# Mutating a minibinder against a spirochete C_GCAxxG_C_C family protein

The binder covered a surface where the target's N-terminal helix, the end of a second helix and the C-terminus came together, offering nonpolar side chains, exposed backbone and a few charges. The target was a C_GCAxxG_C_C family protein, or possibly one domain of it, from unclassified Spirochaetota. All structures and binding effects came from computation rather than measurement.

Target sequence: MNEPLYKKISDSAGDYHNRGFNCAESIFLAFREVAAPDLSEDMVRIATPFGGGLGRSGCLCGALSGGVIILGAARGRTTPETPRKESYELSSEFHNRFKSKFGATCCRVLVKNEFGSKEQGERCYEIITGSAELLMKFLVEKGIA

Starting 72-residue minibinder: DAFRKLYIRLRKEAANANEKEKEAMVKELIEAYKKSEKSLKNIIKVYAFIFIAKLDNPEKQKEYEEILEKAQ

A model of the two together, with the target as the first chain:
């Protein structure tokens, strides 16, 4: 039904990754303008350490954590006096959909190749583009986009 | 810039929009796409696709997707 939208955002995330951005950075950059258009592009620096499952620690997948950063940018809070319930529910539901789609949330389960290998890069690209489709559907469904 | 401000405003208005109003928003974004400079066309096209996705009628979604793909 909305295949052109999902293809276009998936290609955007994949293009960022092909330019050398990691999984978390790629998802952040692809979604910033649709979910948090007033947020500076330089804020991608926050996503950097989530790559490779927290700096190559193998979990949590950067595509998942990058999506959660986007949810925070759109629906997070700046004071403990405002409720965190909406943000928690969004993050939890996105996490559960991610796990349902891919079968796991950790890089070491999703990707069985050595960090830096060609095979790892190809598998991460598939996860990034699939995650972008999932996140785009999620953001539209939730009225965030 | 003006196109991001347009998208932000329409996104807020869409929360309470009926089908006729949502269709008008789609048309507004398609016109913005046609008028936009080349450097902005990709993001404005994404904005238009997002609003097409908000329509309830799948036949209308397909109609506007085709219009947008053929525009400019």
């Amino acid at each position: 039904m909305n295949e052109p939208l999902y293809k276009k955002i998936s290609d955007s995330a994949g293009d960022y990754h092909n330019r050398g951005f990691n999984c978390a950075e790629s998802i952040f950059l692809a979604f910033r303008e649709v979910a948090a258009p007033d947020l500076s592009e330089d804020m991608v620096r926050i996503a950097t350490p989530f790559g490779g499952g927290l700096g190559r620690s193998g979990c949590l997948c950067g595509a998942l954590s990058g999506g959660v950063i986007i949810l925070g940018a759109a629906r997070g809070r700046t004071t403990p006096e405002t409720p965190r319930k909406e943000s928690y529910e969004l993050s939890s539901e996105f996490h559960n959909r991610f796990k349902s789609k891919f079968g796991a949330t950790c890089c070491r389960v999703l990707v069985k190749n050595e960090f830096g290998s060609k095979e790892q890069g190809e598998r991460c690209y598939e996860i990034i583009t699939g995650s972008a489709e999932l996140l785009m559907k999620f953001l539209v469904e939730k009225g965030i986009a | 810039d003006a196109f991001r401000k347009l998208y932000i405003r329409l996104r807020k208005e869409a929360a309470n929009a009926n089908e006729k109003e949502k269709e008008a928003m789609v048309k507004e974004l398609i016109e913005a796409y046609k008028k936009s400079e080349k450097s902005l066309k990709n993001i404005i096209k994404v904005y238009a696709f997002i609003f097409i996705a908000k329509l309830d009628n799948p036949e209308k979604q397909k109609e506007y997707e085709e219009i947008l793909e053929k525009a400019q």

Binder helix 1 faced target E33 through P37 and the C-terminal I144 and A145. Helix 3 lay across target L5, K8 and V34, and helix 4 reached target P4. Each mutant was made from, and compared with, the best design so far, called the template.

## 1. Mutant Y7F/L55P

Y7F with L55P gave a predicted loss in binding, and the template was kept. Binder F7 still rested against target V34 and P37 but, lacking a hydroxyl, lost tyrosine's hydrogen bond to the V34 backbone. Loop position 55 made no lasting target contact as either residue. The pose also changed, and either mutation could have been responsible.

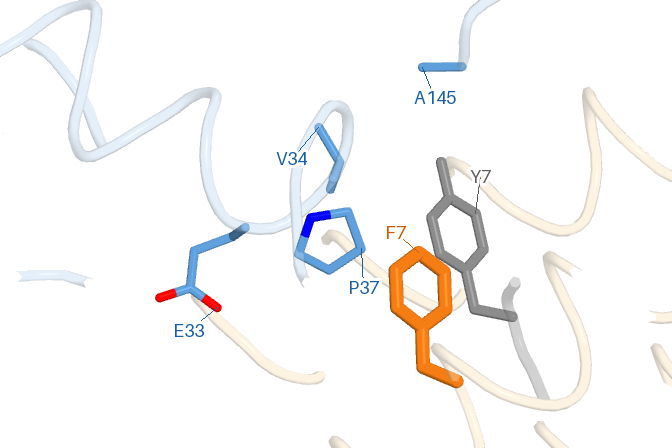
Y7F near target E33, V34, P37 and A145, with the old side chain gray, the new one orange and target residues blue. Only one of the repeated predictions is pictured each time, with dashes for its possible hydrogen bonds; the discussion ignores those that don't recur across predictions.

## 2. Mutant I43Q/V46I/P58E

I43Q, V46I and P58E left predicted binding about the same and were not adopted. Binder positions 43 and 46 in helix 3 kept their respective partners, target E33 and K8, while position 58 still only grazed target M1. Binder N42 gained a hydrogen bond to K8, perhaps offset by the approach of binder K45 to that same positive charge.

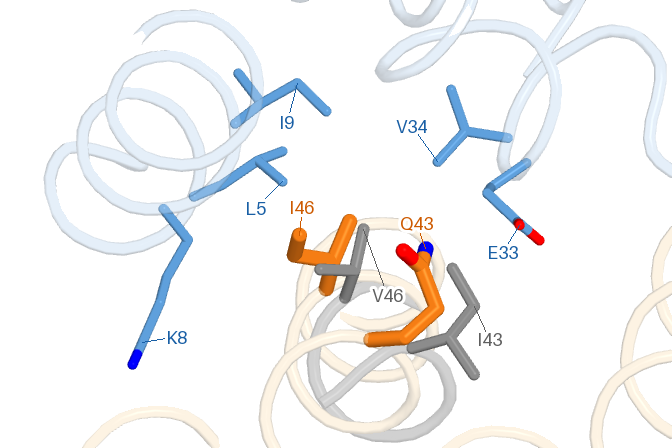
V46I and I43Q beside target K8, I9, E33 and V34.

## 3. Mutant F49M/E65F

F49M and E65F were predicted to improve binding, and this mutant became the template. Binder M49 retained phenylalanine's contacts with target P4, L5 and K8. In helix 4, F65 touched target N2 as well as P4, and an aromatic ring plausibly suited proline better than a carboxylate had. Binder N42 gained a hydrogen bond to K8, while K45 stopped leaning on it. Neither mutation could be credited alone.

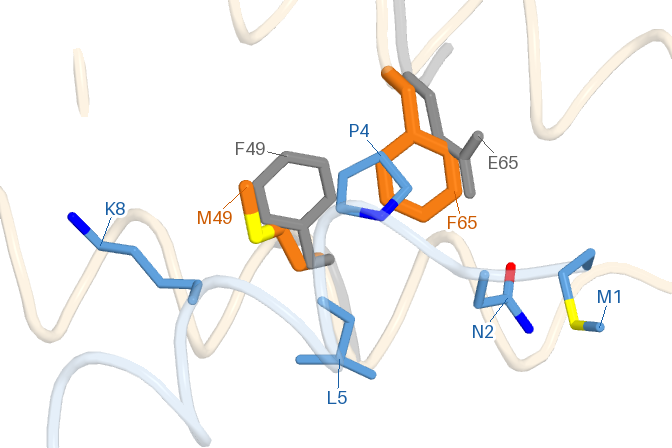
F49M and E65F beside target N2, P4, L5 and K8.

## 4. Mutant I43Q/V46I/D56M

With I43Q, V46I and D56M, the modelled interaction became much weaker, so the template stood. Binder Q43 stayed against target E33, and I46 and Y47 gained contact with target V34, but binder Y7 lost its hold on V34 and P37. The first two mutations had appeared in a neutral mutant of the earlier template, casting suspicion on D56M, although this loop position had no stable target contact.

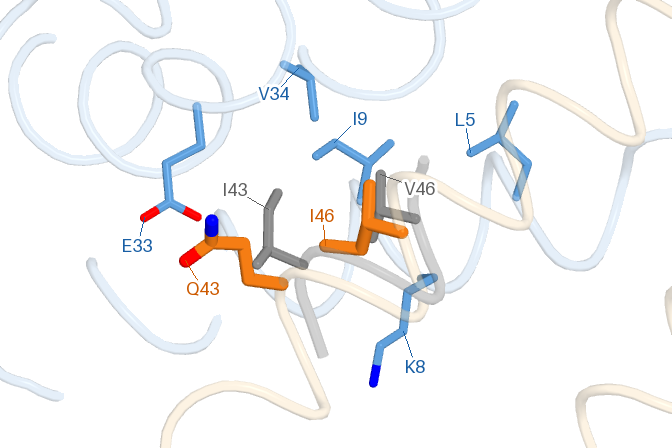
V46I and I43Q near target K8, I9, E33 and V34.

## 5. Mutant A53V/D56M

A53V with D56M was computed to be strongly unfavorable and was discarded. Binder position 53 switched from target N2 to L5, and K54 settled against target A145. Binder R11, however, lost its hydrogen bonds to the target V34 and A35 backbone and its nonpolar contact with A145. Both D56M mutants thus loosened helix 1, suggesting an indirect effect of the loop.

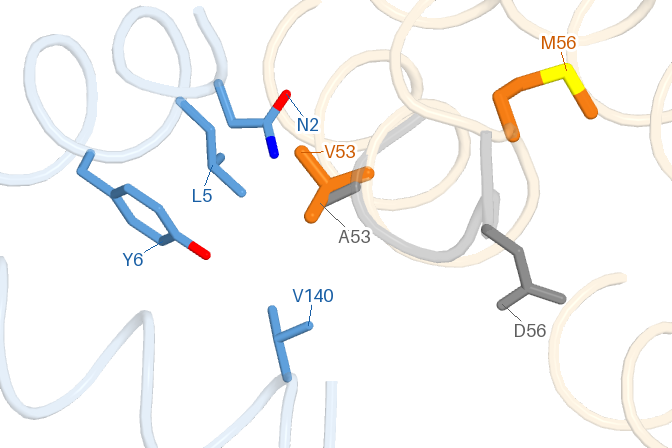
A53V and D56M, shown with target N2, L5, Y6 and V140.

## 6. Mutant Y7Q/F65E

A large predicted loss followed Y7Q and F65E, which were dropped. The complex could not be modelled reliably, so the new contacts were unknown. The mutations removed aromatic rings from both sides of the interface, one against target V34 and P37 and the other against target N2 and P4.

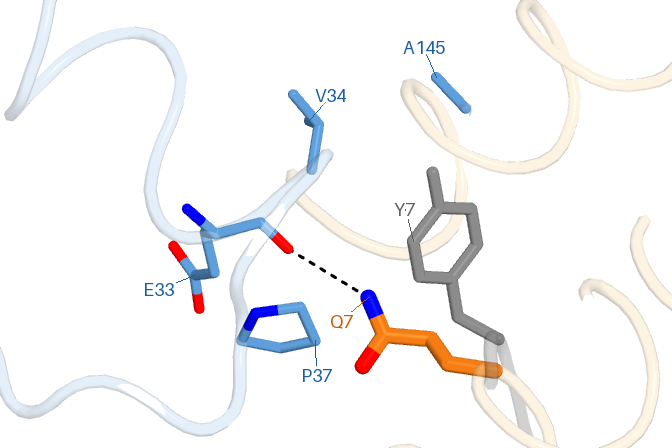
Y7Q near target E33, V34, P37 and A145.

## 7. Mutant R11F/N42S

R11F and N42S were predicted to impair binding severely, leaving the template in place. Binder R11 had donated hydrogen bonds to the backbone of target V34, A35 and I144, whereas phenylalanine could only lie against A35 and P37. The shorter S42 lost the hydrogen bond to target K8, and binder Y47 lost its bond to the target E33 backbone. The missing polar contacts probably accounted for much of the loss.

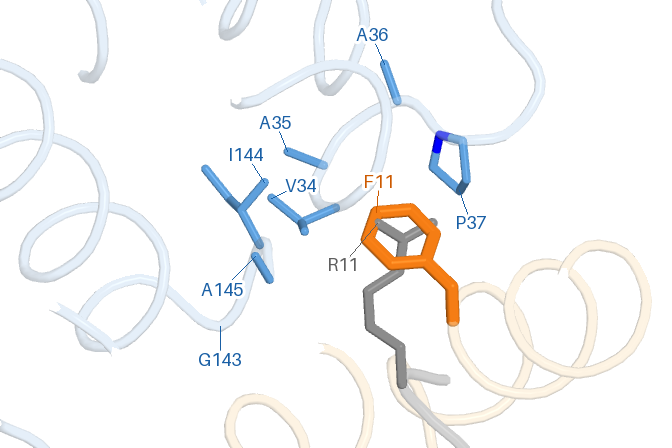
R11F among target V34, A35, P37, I144 and A145.

## 8. Mutant I50M/A53L/Q61Y

I50M, A53L and Q61Y weakened the modelled interaction sharply and were rejected. No dependable pose emerged. Binder I50 had occupied a hydrophobic patch of target L5, V34, M136 and A145, which methionine may have fitted less well. The larger residues at 53 and 61 could also have crowded the target's N-terminus.

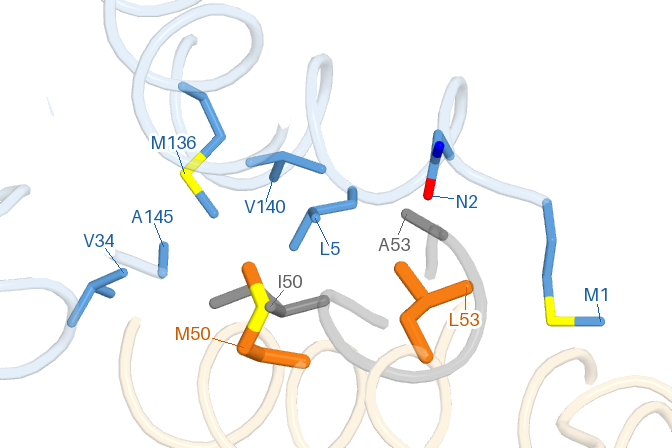
I50M and A53L near target N2, L5, V34, M136 and A145.

## 9. Mutant I43D/M49F/F65K

The combination of I43D, M49F and F65K was computed to be highly unfavorable and was set aside. The binder's placement was uncertain, but aspartate at 43 would have brought a negative charge beside target E33. The other mutations removed both residues gained in mutant 3 from the surface around target P4.

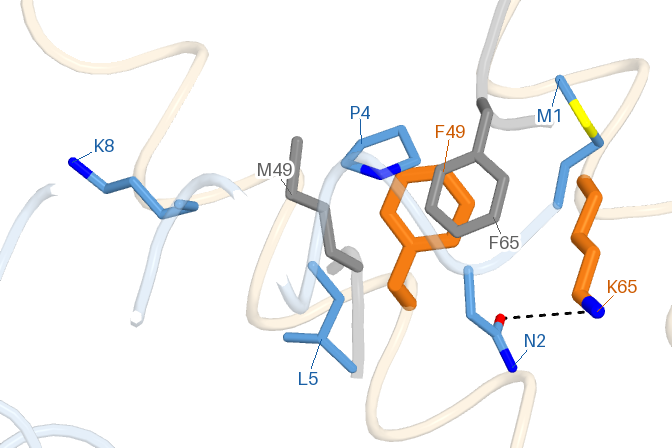
M49F and F65K near target N2, P4, L5 and K8.

## 10. Mutant Y7D/R11Q

Y7D with R11Q produced a large predicted loss, and the template remained. No pose could be trusted. Both mutations shortened helix 1 side chains that had hydrogen-bonded to the target V34 backbone. Aspartate could not replace the hydroxyl as a donor, and glutamine probably could not span target A35 and I144 as arginine had.

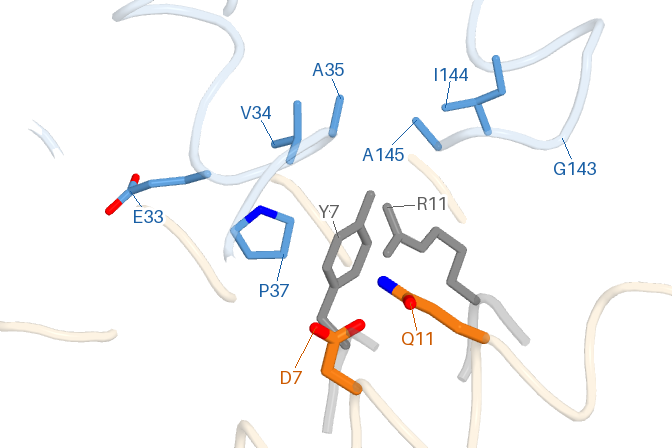
R11Q and Y7D near target V34, A35, P37 and I144.

## 11. Mutant M49W/Q61H

M49W and Q61H were predicted to impair binding greatly and were not retained. The resulting pose was unreliable. Binder Q61 had only brushed target M1 and N2, whereas M49 had sat against target P4, L5 and K8, where a rigid indole may have been too bulky.

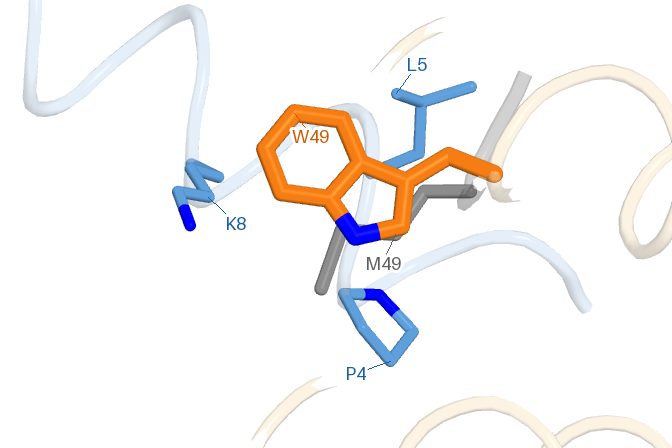
M49W beside target P4, L5 and K8.

## 12. Mutant I43N/F65A

The modelled interaction grew far weaker with I43N and F65A, so neither was kept. Binder N43 scarcely reached target E33, A65 lost steady contact with target N2 and P4, and M49 also parted from P4. A new hydrogen bond from binder Y47 to E33 apparently did not compensate for the smaller contact surface.

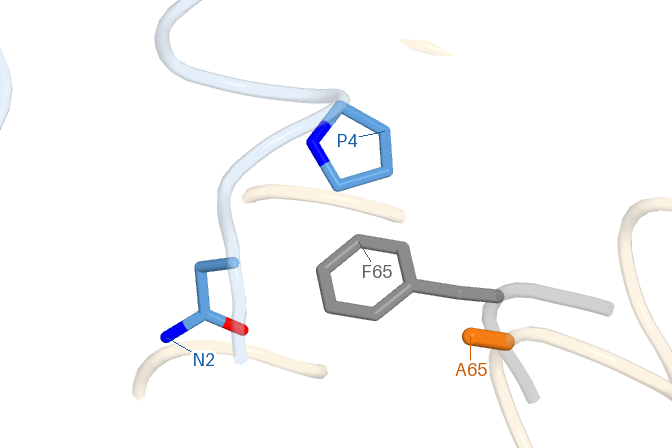
F65A opposite target N2 and P4.

## 13. Mutant R11K/Y47Q

R11K and Y47Q led to a large predicted loss and were abandoned. Of arginine's backbone partners on the target, binder K11 kept only I144, and it lay near the like charge of target R75. Binder Y7 also lost its contacts with target V34. Q47 hydrogen-bonded to the target E33 and V34 backbone, and binder N42 and V46 gained contacts, yet positive charge alone seemed a poor substitute for the guanidinium group.

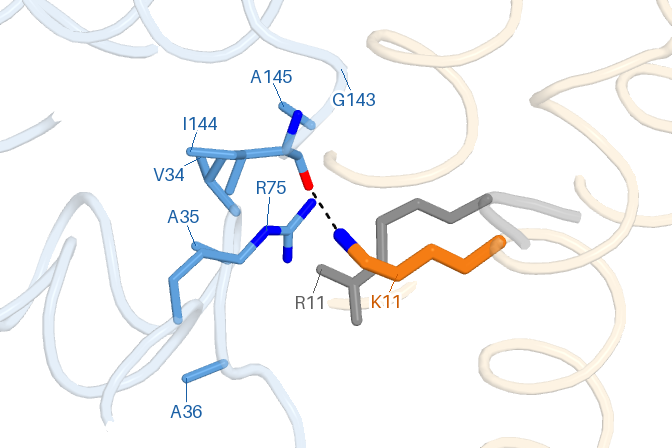
R11K among target V34, A35, R75 and I144.

## 14. Mutant R11E/I50F/K54W

Together, R11E, I50F and K54W were computed to be very unfavorable, and the template was unchanged. No reliable complex was obtained. Glutamate could not donate arginine's hydrogen bonds, phenylalanine may have overfilled the patch around target L5 and M136, and tryptophan replaced a lysine that had bonded to the target A145 backbone.

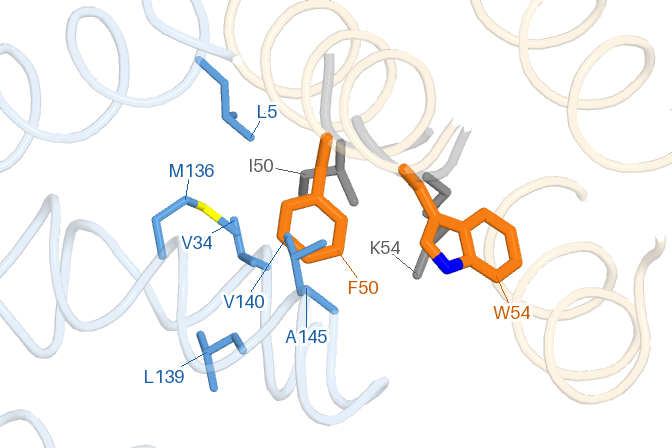
I50F and K54W, laid onto the earlier design's pose, near target L5, V34, M136 and A145.

## 15. Mutant M49W/Q61S

Pairing M49W with Q61S made the modelled interaction much weaker, and the pair was discarded. The pose was again uncertain. The same result with histidine and with the small serine at binder position 61 pointed toward tryptophan fitting poorly against target P4, L5 and K8, although loss of Q61 was also common to both mutants.

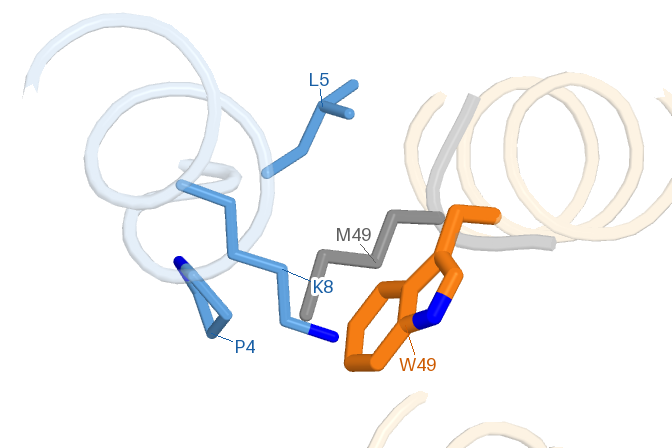
M49W facing target P4, L5 and K8.

## 16. Mutant V46I/Y47L/A53V

V46I, Y47L and A53V gave a predicted gain and were carried into a new template. Binder I46 reached target I9 as well as K8, and V53 exchanged target N2 for the nonpolar L5. L47 gave up the hydrogen bond to the target E33 backbone and only skimmed V34, while binder F65 lost contact with N2. Better hydrophobic coverage of the target's first helix may have outweighed these losses. The result also strengthened the case against D56M in mutants 4 and 5.

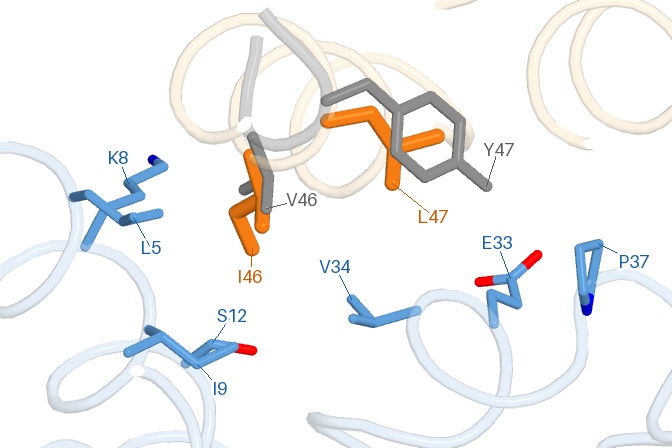
V46I and Y47L near target K8, I9, E33 and V34.

## 17. Mutant R11Q/I46M/M49F

R11Q, I46M and M49F were predicted to impair binding heavily, so the new template stayed. The binder could not be placed with confidence. Losing the arginine's backbone hydrogen bonds was a likely cause, though the other mutations altered the side chains against target P4, L5, K8 and I9.

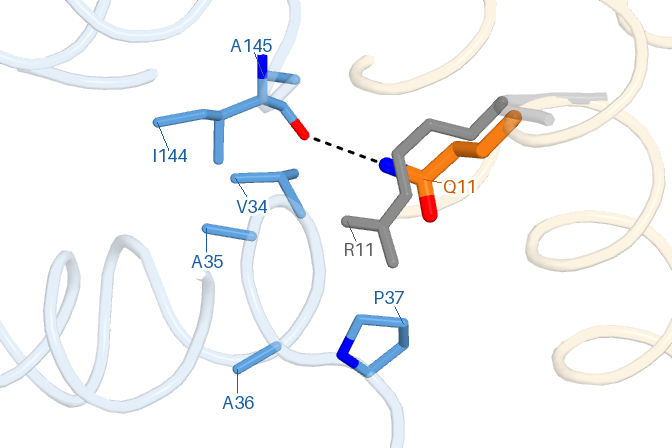
R11Q near target V34, A35, P37, I144 and A145.

## 18. Mutant R4Q/N42K

R4Q with N42K brought a large predicted loss and was not adopted. Binder Q4 kept a hydrogen bond to the target P37 backbone and avoided the like charge of target R32, but forfeited the salt bridge to E33. Binder K42 merely grazed target K8 and S12, losing asparagine's hydrogen bond to K8. Binder R11 also lost its bond to the target I144 backbone.

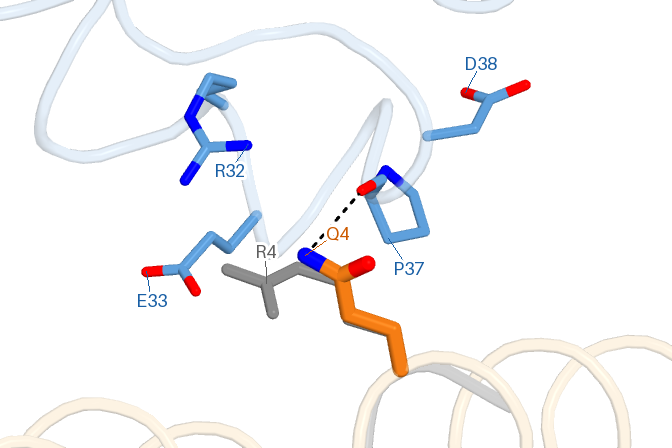
R4Q among target R32, E33, P37 and D38.

## What the predictions favored

Mutant 16 was the best design overall. It carried V46I, Y47L, F49M, A53V and E65F, with a large predicted gain in binding over the start.

Final sequence: DAFRKLYIRLRKEAANANEKEKEAMVKELIEAYKKSEKSLKNIIKILAMIFIVKLDNPEKQKEYFEILEKAQ

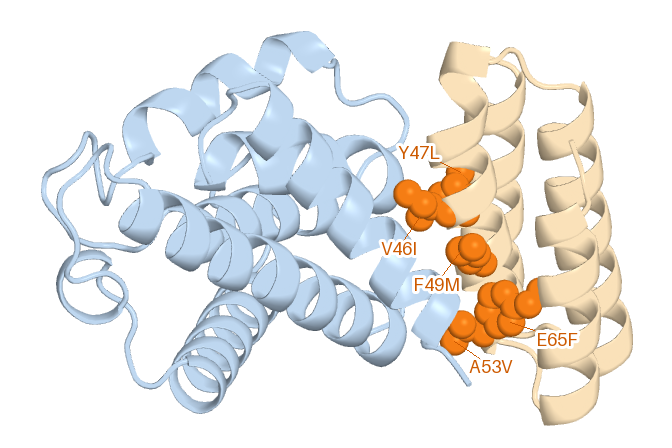
The whole final complex, with the target pale blue, the binder pale orange and side chains that differ from the start as orange spheres.

On binder helix 1, the predictions favored side chains that could donate hydrogen bonds to exposed target backbone: arginine at 11 for V34, A35 and I144, and tyrosine at 7 for V34. Binder R4 added a salt bridge to target E33, while N42 and K54 on helix 3 bonded to target K8 and the A145 backbone.

Elsewhere they favored moderately sized nonpolar residues: binder I43 against target E33, I46 against K8 and I9, M49 against P4, L5 and K8, V53 against L5, and I50 in the central hydrophobic patch. An aromatic ring at binder position 65 suited target P4.

Because mutations were always combined, each individual preference remained an inference. With that reservation, the predictions argued against replacing binder R4, Y7, R11 or I50, placing tryptophan at 49, putting a small or charged residue at 65, or introducing methionine at loop position 56.